# Shaping a minibinder against a helical target

An arginine stands out at this site, reaching from a target helix to hydrogen-bond with both the first and second helices of a 94-residue minibinder. The target is annotated as keratin, type II cuticular Hb1, from Fructobacillus tropaeoli, and may be a single domain of that protein.

Target sequence: MVDHEVAFYQKRVGQAKTTVELARTLADGLHAINDVANPDLQIDYQPVSLAEVKVAVVALEERGRSTKKRFEEIDHTEPASLLSQEKLVTEAVNQGLTAIHDAKTKQELKVALEQALVAIDGVAEPQLIKEFQPVSAADRKQAMDQVVAAGLQKK

Starting binder: SEEKEIRKVKDILSTNEYLLDYLEEEAEENKDKMSPEEMLEFVQSAENIFGIIAKQVEKYLEDLPEELKKEFLSQLERFLLFVIRMFEEVEKKS

Folding the sequences together gives this model.
């Protein structure tokens, strides 16, 4: 039964014309193989497995670790801001770990992991030191007003 | 904001890469010790979690630079091959 689904999606891979079509065909094939191997229509209500928890924890901790690493690689960040934003990433990871370990069903685990990843990705990057901050609209307006005032004085 | 979206996708692809490394190493270290049922559960667990993370890329897929599309495709192919190899191991033990 799994072999038939694999053969079907292998044929569709040969028909794909673009990288996007190929990627979607492979993703669809992977989901179809998994659905055939576990045909229970109520899979979302099934208990979470230990393996799922372990894999979810690996993914969540890596996203947190890589996000903090990316923040550290940004040039000219303000040190207190870097520390603060890394702490927010760590807090999001810890909250996600709690939700993952509290999940009783596969659907609860999916929601917990999705929400945790969104929370991590939503943590703003550290602020830059003042010398490298973008010019604000207020600062730009103030500079323009000063140029206008200087021009009027010459008259 | 396009650069911000590209950075988000790169973070997702980095997570995918790390997860693929983990899954392959975990399987190699433990496949001889696992029953067919344990292997099937591990594969289904890996697909569920990998699918969640990979799904995040689909939102951006048509607008990604071609290099990132190809990287994502390579990850999907690698994961599909992993799943196929694990099902073959399950059949050998059955």
């Amino acid at each position: 039964m799994v072999d038939h689904e694999v053969a079907f999606y292998q044929k569709r891979v040969g028909q794909a014309k673009t990288t996007v079509e190929l990627a979607r065909t492979l993703a669809d094939g992977l989901h179809a193989i998994n659905d055939v191997a576990n045909p229970d229509l109520q899979i979302d209500y099934q208990p979470v497995s230990l393996a799922e928890v372990k894999v979810a924890v690996v993914a969540l901790e890596e996203r947190g670790r890589s996000t903090k690493k990316r923040f550290e690689e940004i040039d000219h960040t303000e040190p207190a801001s870097l520390l603060s934003q890394e702490k927010l990433v760590t807090e999001a990871v810890n909250q996600g770990l709690t939700a993952i370990h509290d999940a009783k069903t596969k659907q609860e685990l999916k929601v917990a992991l999705e929400q945790a990843l969104v929370a991590i990705d939503g943590v703003a990057e550290p602020q830059l030191i003042k010398e490298f901050q973008p010019v604000s609209a207020a600062d730009r307006k103030q500079a323009m007003d000063q140029v206008v005032a200087a021009g009027l004085q010459k008259k | 904001s396009e650069e911000k979206e590209i950075r988000k996708v790169k973070d997702i692809l980095s997570t995918n890469e790390y997860l693929l490394d983990y899954l392959e190493e975990e399987a190699e270290e433990n496949k001889d010790k696992m029953s067919p049922e344990e292997m099937l559960e591990f594969v289904q667990s890996a697909e569920n979690i990998f699918g969640i993370i990979a799904k995040q890329v689909e939102k951006y897929l048509e607008d990604l630079p071609e290099e990132l599309k190809k990287e994502f495709l390579s990850q999907l192919e690698r994961f599909l091959l992993f799943v196929i190899r694990m099902f073959e191991e399950v059949e050998k033990k059955s």

That arginine is Arg63. Around it, binder helices 1 and 2 cover a nonpolar strip formed by target Val55, Val58 and Ala59, while helix 3 lies across target Ala23, Leu26 and Leu30. All structures and effects on binding here come from computation, not experiment. Each trial mutates the best binder so far, called the parent.

## Trial 1: S14N, Y22E, E91R

Binder Ser14 grazes target Glu62 and Ser66, Tyr22 rests on target Val58, and Glu91 sits near the similarly charged target Asp3. With these mutations in place, predicted binding is far weaker than for the parent. No reliable complex emerges. Replacing an aromatic ring with a carboxylate against valine is a plausible cause, though the mutations are not separated.

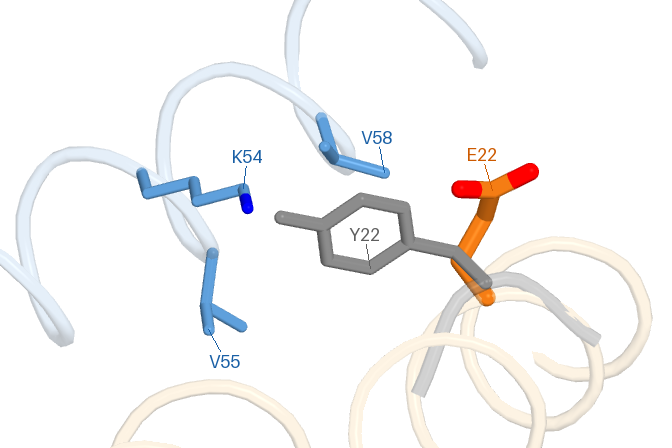
Y22E beside target Lys54, Val55 and Val58, with the old side chain gray, the new one orange and target residues blue. Throughout, dashed lines are the polar contacts of just the one model drawn; the text counts only contacts that most of the models share.

## Trial 2: L23S, L40V, Q44R

Leu23 touches target Val55, Leu40 has no lasting partner, and Gln44 hydrogen-bonds to the backbone of target Ala37 while touching Asn38. Carrying these mutations, the binder is expected to attach about as firmly, so the parent stays. Ser23 leaves the interface and Arg44 simply leans on Ala37, suggesting that neither the leucine contact nor the hydrogen bond is indispensable.

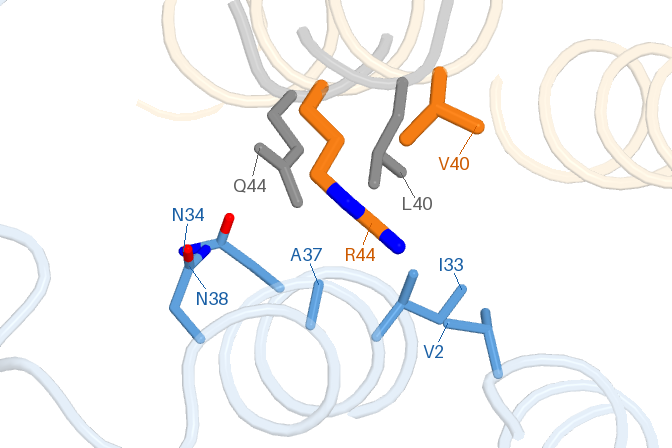
Q44R and L40V, shown with target Ile33, Asn34, Ala37 and Asn38.

## Trial 3: E41L, S45Q, V83I

Glu41 lies against target Ser49, and Ser45 hydrogen-bonds to that serine while fitting against target Ala51 and Glu52. Val83 brushes target Ile33. The prediction is a large impairment, with no dependable placement of the binder. Glutamine may be too long for the space at position 45, although the other mutations could contribute.

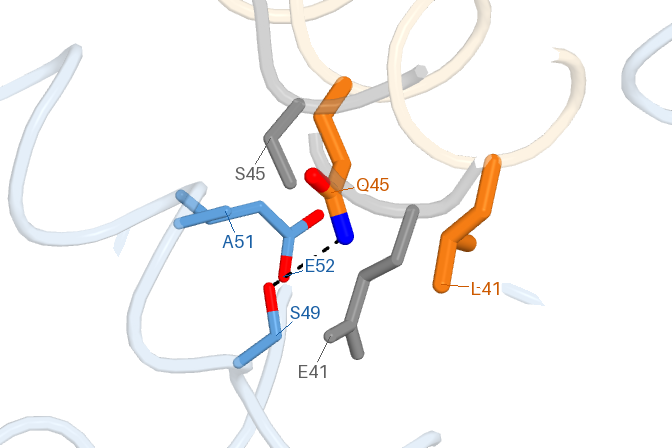
S45Q and E41L, shown with target Ser49, Ala51 and Glu52.

## Trial 4: L19V, Q44E, S45A

Leu19 sits on target Val55, Gln44 meets target Ala37 and Asn38, and Ser45 hydrogen-bonds to target Ser49. In the model, this variant performs better than the parent and replaces it.

Val19 now contacts target Ala59. Glu44 forms a salt bridge with target Lys106, although it also approaches the target's acidic Glu52. Ala45 gives up the hydrogen bond but stays against target Ala51 and Glu52, and binder Gln56 picks up target Leu117. Smaller side chains may let the helices settle better, and alanine favors helix formation, but the credit belongs to the set.

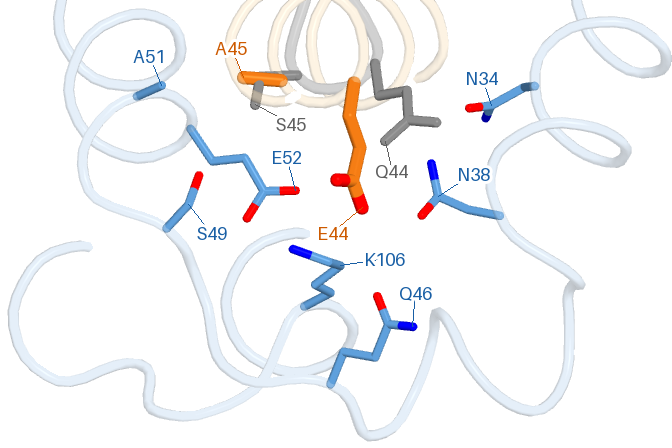
S45A and Q44E, shown with target Ser49, Ala51, Glu52 and Lys106.

## Trial 5: S14Y, F50Y, E62L

Ser14 is at the interface margin, Phe50 touches target Leu30, and binder Glu62 contacts target Val20 and pairs with target Arg24. With these mutations in place, the binder is predicted to match the parent, which is kept. Tyr14 reaches target Ser66, while Tyr50 and Leu62 disengage and binder Thr15 loses its hydrogen bond to target Arg63. New contacts along helix 1 may offset those losses.

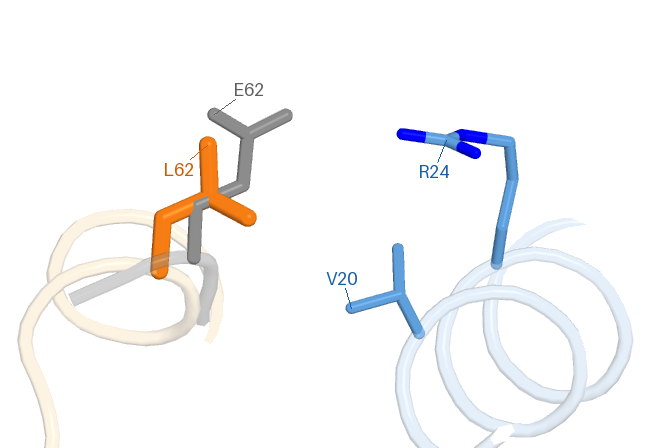
E62L, shown with target Val20 and Arg24.

## Trial 6: K70L, E77L, I84F

On helix 3, Lys70 and Glu77 skim target Thr19 and Leu26 respectively, and Ile84 rests on target Val6. With all three replaced, computed binding is about the same, and the parent stands. The binder shifts, bringing Leu70 onto target Leu22, Leu77 onto target Tyr9 and Gln10, and Phe84 onto target Val2. Binder Glu66 and Leu73 lose contacts, so the added hydrophobic surface seems to trade one fit for another.

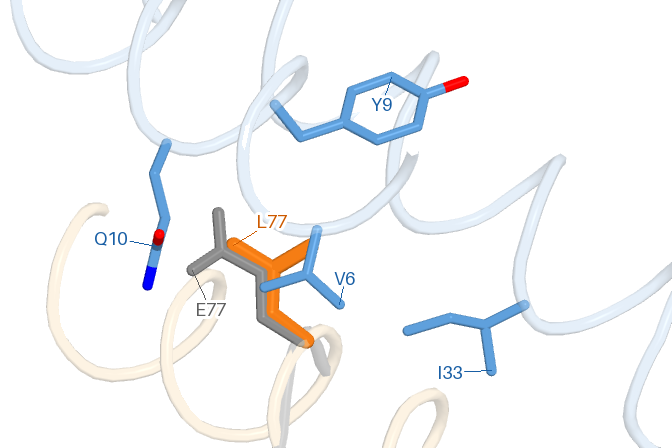
E77L near target Val6, Tyr9, Gln10 and Ile33, with the old binder overlaid on the new pose.

## Trial 7: S14D

Ser14, in glancing contact with target Glu62 and Ser66, now changes alone. Carrying S14D, the binder is expected to hold on about as firmly, and the mutation is dropped. Asp14 finds no stable partner, so its charge probably remains in solvent.

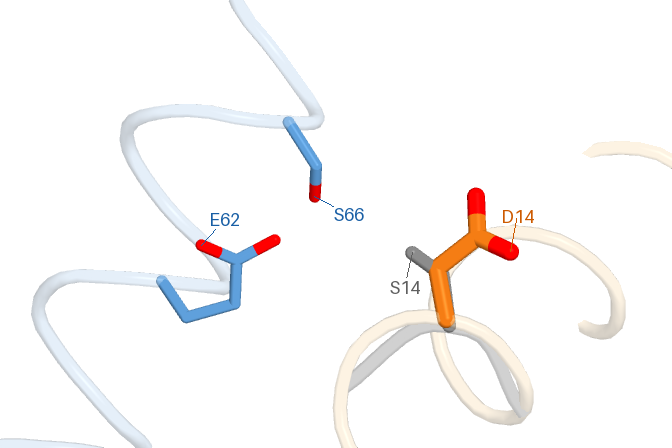
S14D, shown with target Glu62 and Ser66.

## Trial 8: T15D, A45L, L73Y

Thr15 touches target Ala59 and hydrogen-bonds to Arg63. Ala45 fits against target Ala51 and Glu52, and Leu73 nestles among target Thr19, Leu22 and Ala23. The computed verdict is a severe impairment, with no trustworthy complex to inspect. Leucine and tyrosine may overfill close-fitting positions, while aspartate may be costly to bury even beside an arginine. Any of them could be responsible.

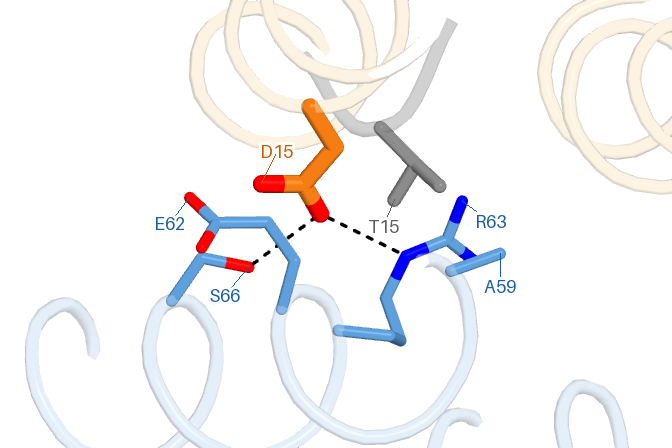
T15D, shown with target Ala59, Glu62, Arg63 and Ser66.

## Trial 9: K55R

Lys55 only just reaches target His31. The K55R variant performs on par with the parent in the model and is not retained. Arg55 hydrogen-bonds to that histidine but also comes near target Lys110, so repulsion may cancel the gain.

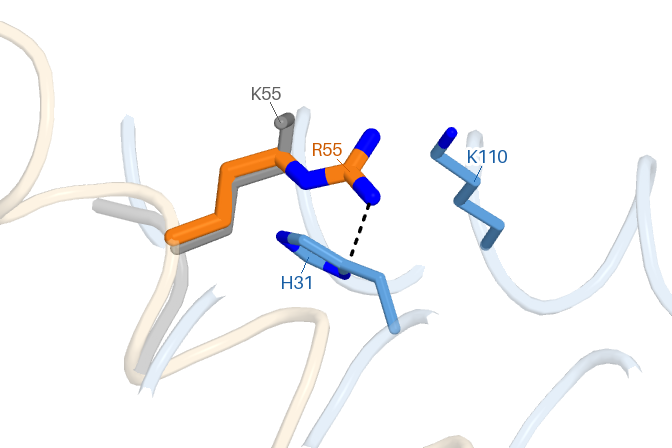
K55R, shown with target His31 and Lys110.

## Trial 10: E47P, I49V, E77D

Glu47 contacts target Asn34, Ile49 sits among target Val55, Ala56 and Leu113, and Glu77 grazes target Leu26. With these mutations in place, the binder is predicted to underperform the parent. Pro47 meets target Ile33 and Asp77 brushes target Val13. Val49 keeps target Val55 and Ala56 and adds Glu52, but no longer reaches Leu113. Both the shorter side chain and a proline interrupting the backbone hydrogen bonds of helix 2 are reasonable suspects.

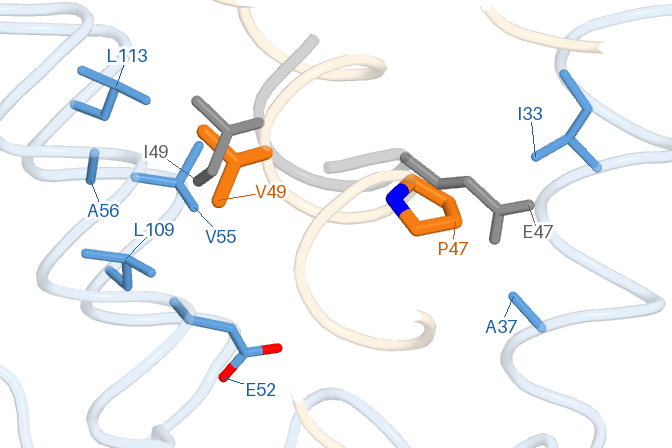
I49V and E47P, shown with target Ile33, Glu52, Val55, Ala56 and Leu113.

## Trial 11: S14Y

Tyrosine returns on its own, replacing the serine that skims target Glu62 and Ser66. With S14Y in place, predicted binding is about the same as for the parent, which stays. Tyr14 hydrogen-bonds to target Arg65 and lies against Ser66. Such peripheral contacts probably gain little over contact with water.

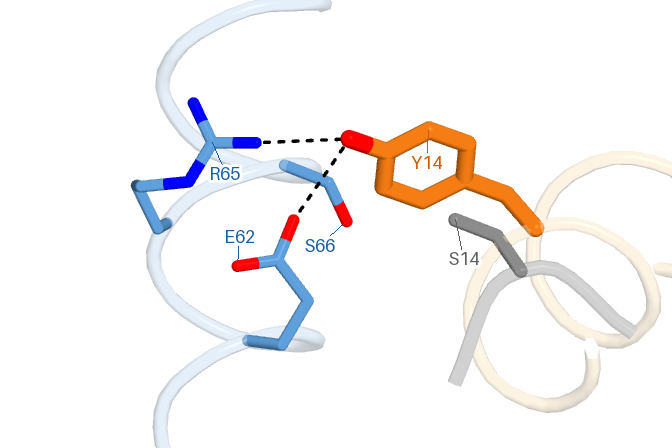
S14Y, shown with target Glu62, Arg65 and Ser66.

## Trial 12: S14G, E77W, F87I

Ser14 lightly touches target Glu62 and Ser66, Glu77 skims target Leu26, and Phe87 rests on target Val2. Carrying these mutations, the binder is expected to attach with similar firmness, leaving the parent in place. Gly14 makes no lasting contact, Trp77 settles on Leu26, and Ile87 still reaches Val2. These outlying positions appear to accept very different sizes.

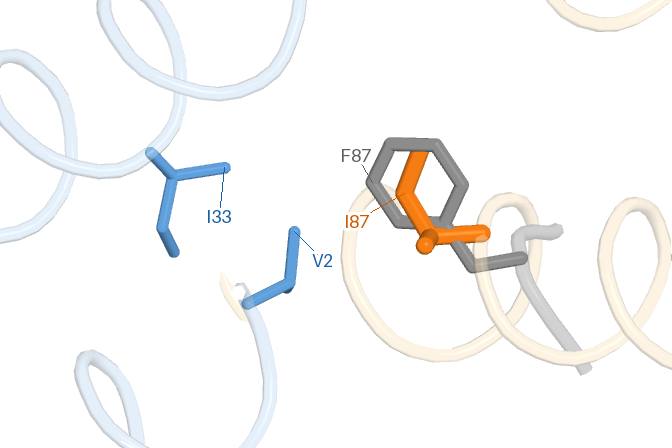
F87I, shown with target Val2 and Ile33.

## Trial 13: D11S

Asp11, on helix 1, lies against target Arg70 and forms a salt bridge with it. D11S is a predicted improvement, and this variant becomes the parent.

Ser11 still touches Arg70 but now hydrogen-bonds with target Ser66, in a network that involves the backbones of both residues. Along the same helix, Lys4, Lys8 and Ile12 gain contacts with target Glu125, Asp121 and Arg63 respectively. Binder Arg7 no longer holds its charge close to Arg70, although binder Glu44 loses its bridge to target Lys106. The smaller, neutral serine probably lets helix 1 seat more closely, outweighing the lost ion pairs.

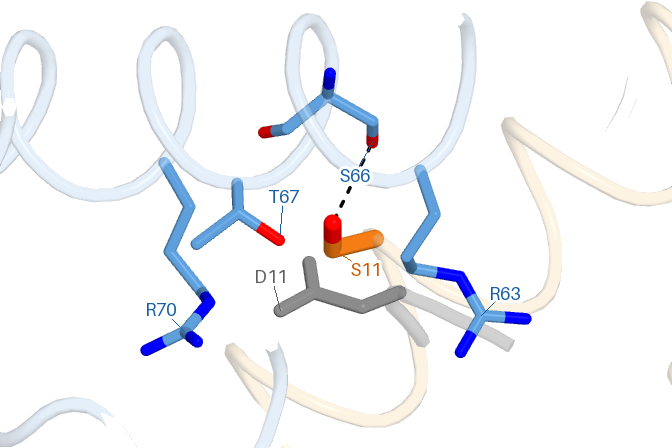
D11S, shown with target Arg63, Ser66, Thr67 and Arg70.

## Trial 14: I12Q, S14D, E47Q

Ile12 leans on target Arg63, while Ser14 and Glu47 graze target Ser66 and Ile33 respectively. The modelled variant performs on par with the parent and is set aside. Gln12 adds a hydrogen bond to target Asp121, Asp14 bonds to target Ser66 and pairs with Arg70, and Gln47 stays marginal. However, binder Ser11 loses its backbone hydrogen bond and binder Lys10 approaches the positive Arg70, which may cancel the gains.

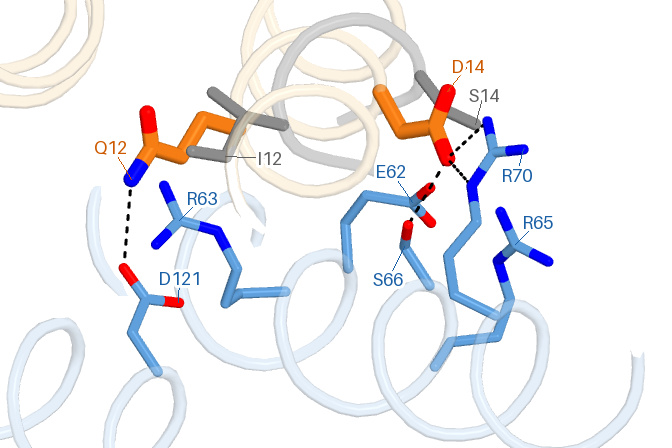
S14D and I12Q, shown with target Arg63, Ser66, Arg70 and Asp121.

## Trial 15: E58Q, L73V, F79I

Glu58 sits near the acidic target Asp28. Leu73 spans target Thr19, Leu22, Ala23 and Leu26, and Phe79 covers target Leu30. With these mutations in place, the binder is predicted to fall short of the parent. Gln58 removes the like-charge pairing, but Val73 keeps only Leu22 and Ala23, and Ile79 scarcely reaches Leu30. Thinner nonpolar packing likely costs more than new salt bridges elsewhere return.

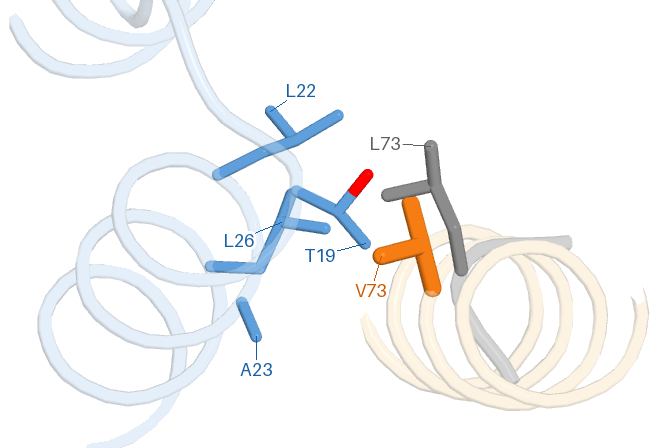
L73V, shown with target Thr19, Leu22, Ala23 and Leu26.

## Trial 16: L61F, L76R, E77T

Leu61 contacts target Val20 and Ala23, Leu76 covers target Ala23, Leu26 and Ala27, and Glu77 touches that same leucine. With these mutations in place, computed binding is about the same, so the parent remains. The binder shifts, and none of the new side chains holds a lasting contact with the target. The contacts do not explain why these losses cost so little.

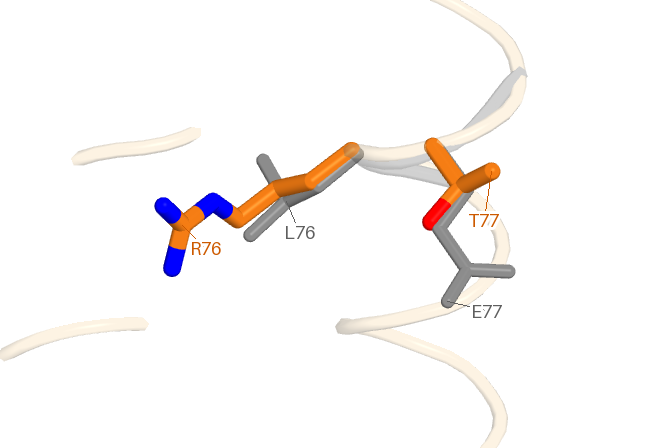
L76R and E77T, with the old binder overlaid on the new pose and no target residue near enough to draw.

## The resulting design and what the target favors

The best design comes from trial 13 and carries D11S, L19V, Q44E and S45A. It is predicted to bind better than the starting binder, with a confidently modelled interface.

Final binder: SEEKEIRKVKSILSTNEYVLDYLEEEAEENKDKMSPEEMLEFVEAAENIFGIIAKQVEKYLEDLPEELKKEFLSQLERFLLFVIRMFEEVEKKS

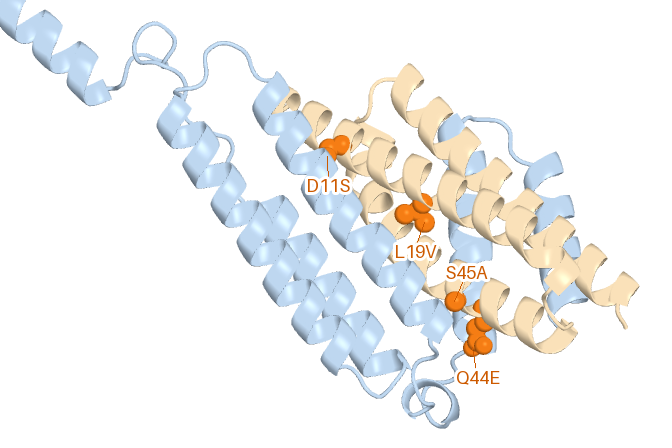
The whole final complex, with the target pale blue, the binder pale orange and side chains that differ from the start as orange spheres.

The predictions favor close fit over additional polar contacts. The clearest case is binder position 11, where a small, neutral hydrogen-bonding residue suits target Ser66 and Arg70 better than aspartate. Alanine at 45 is favored together with Val19 and Glu44, and both variants with a larger residue at 45 fare far worse, though each carries other mutations.

In the favored model, binder Thr15 and Gln56 hydrogen-bond to target Arg63. Binder Tyr18, Val19, Tyr22 and Ile49 supply aromatic or aliphatic cover for the strip from target Val55 to Ala59, while binder Leu73 and Phe79 offer large nonpolar side chains to the face from target Leu22 to Leu30.

On the evidence of combined mutations, the predictions argue against acids at binder positions 15 and 22, bulk at 45, proline at 47, shorter side chains at 49, 73 and 79, and tyrosine at 73. Positions 14, 55, 77 and 87 tolerate substitution, but the changes tried there bring no predicted gain in binding.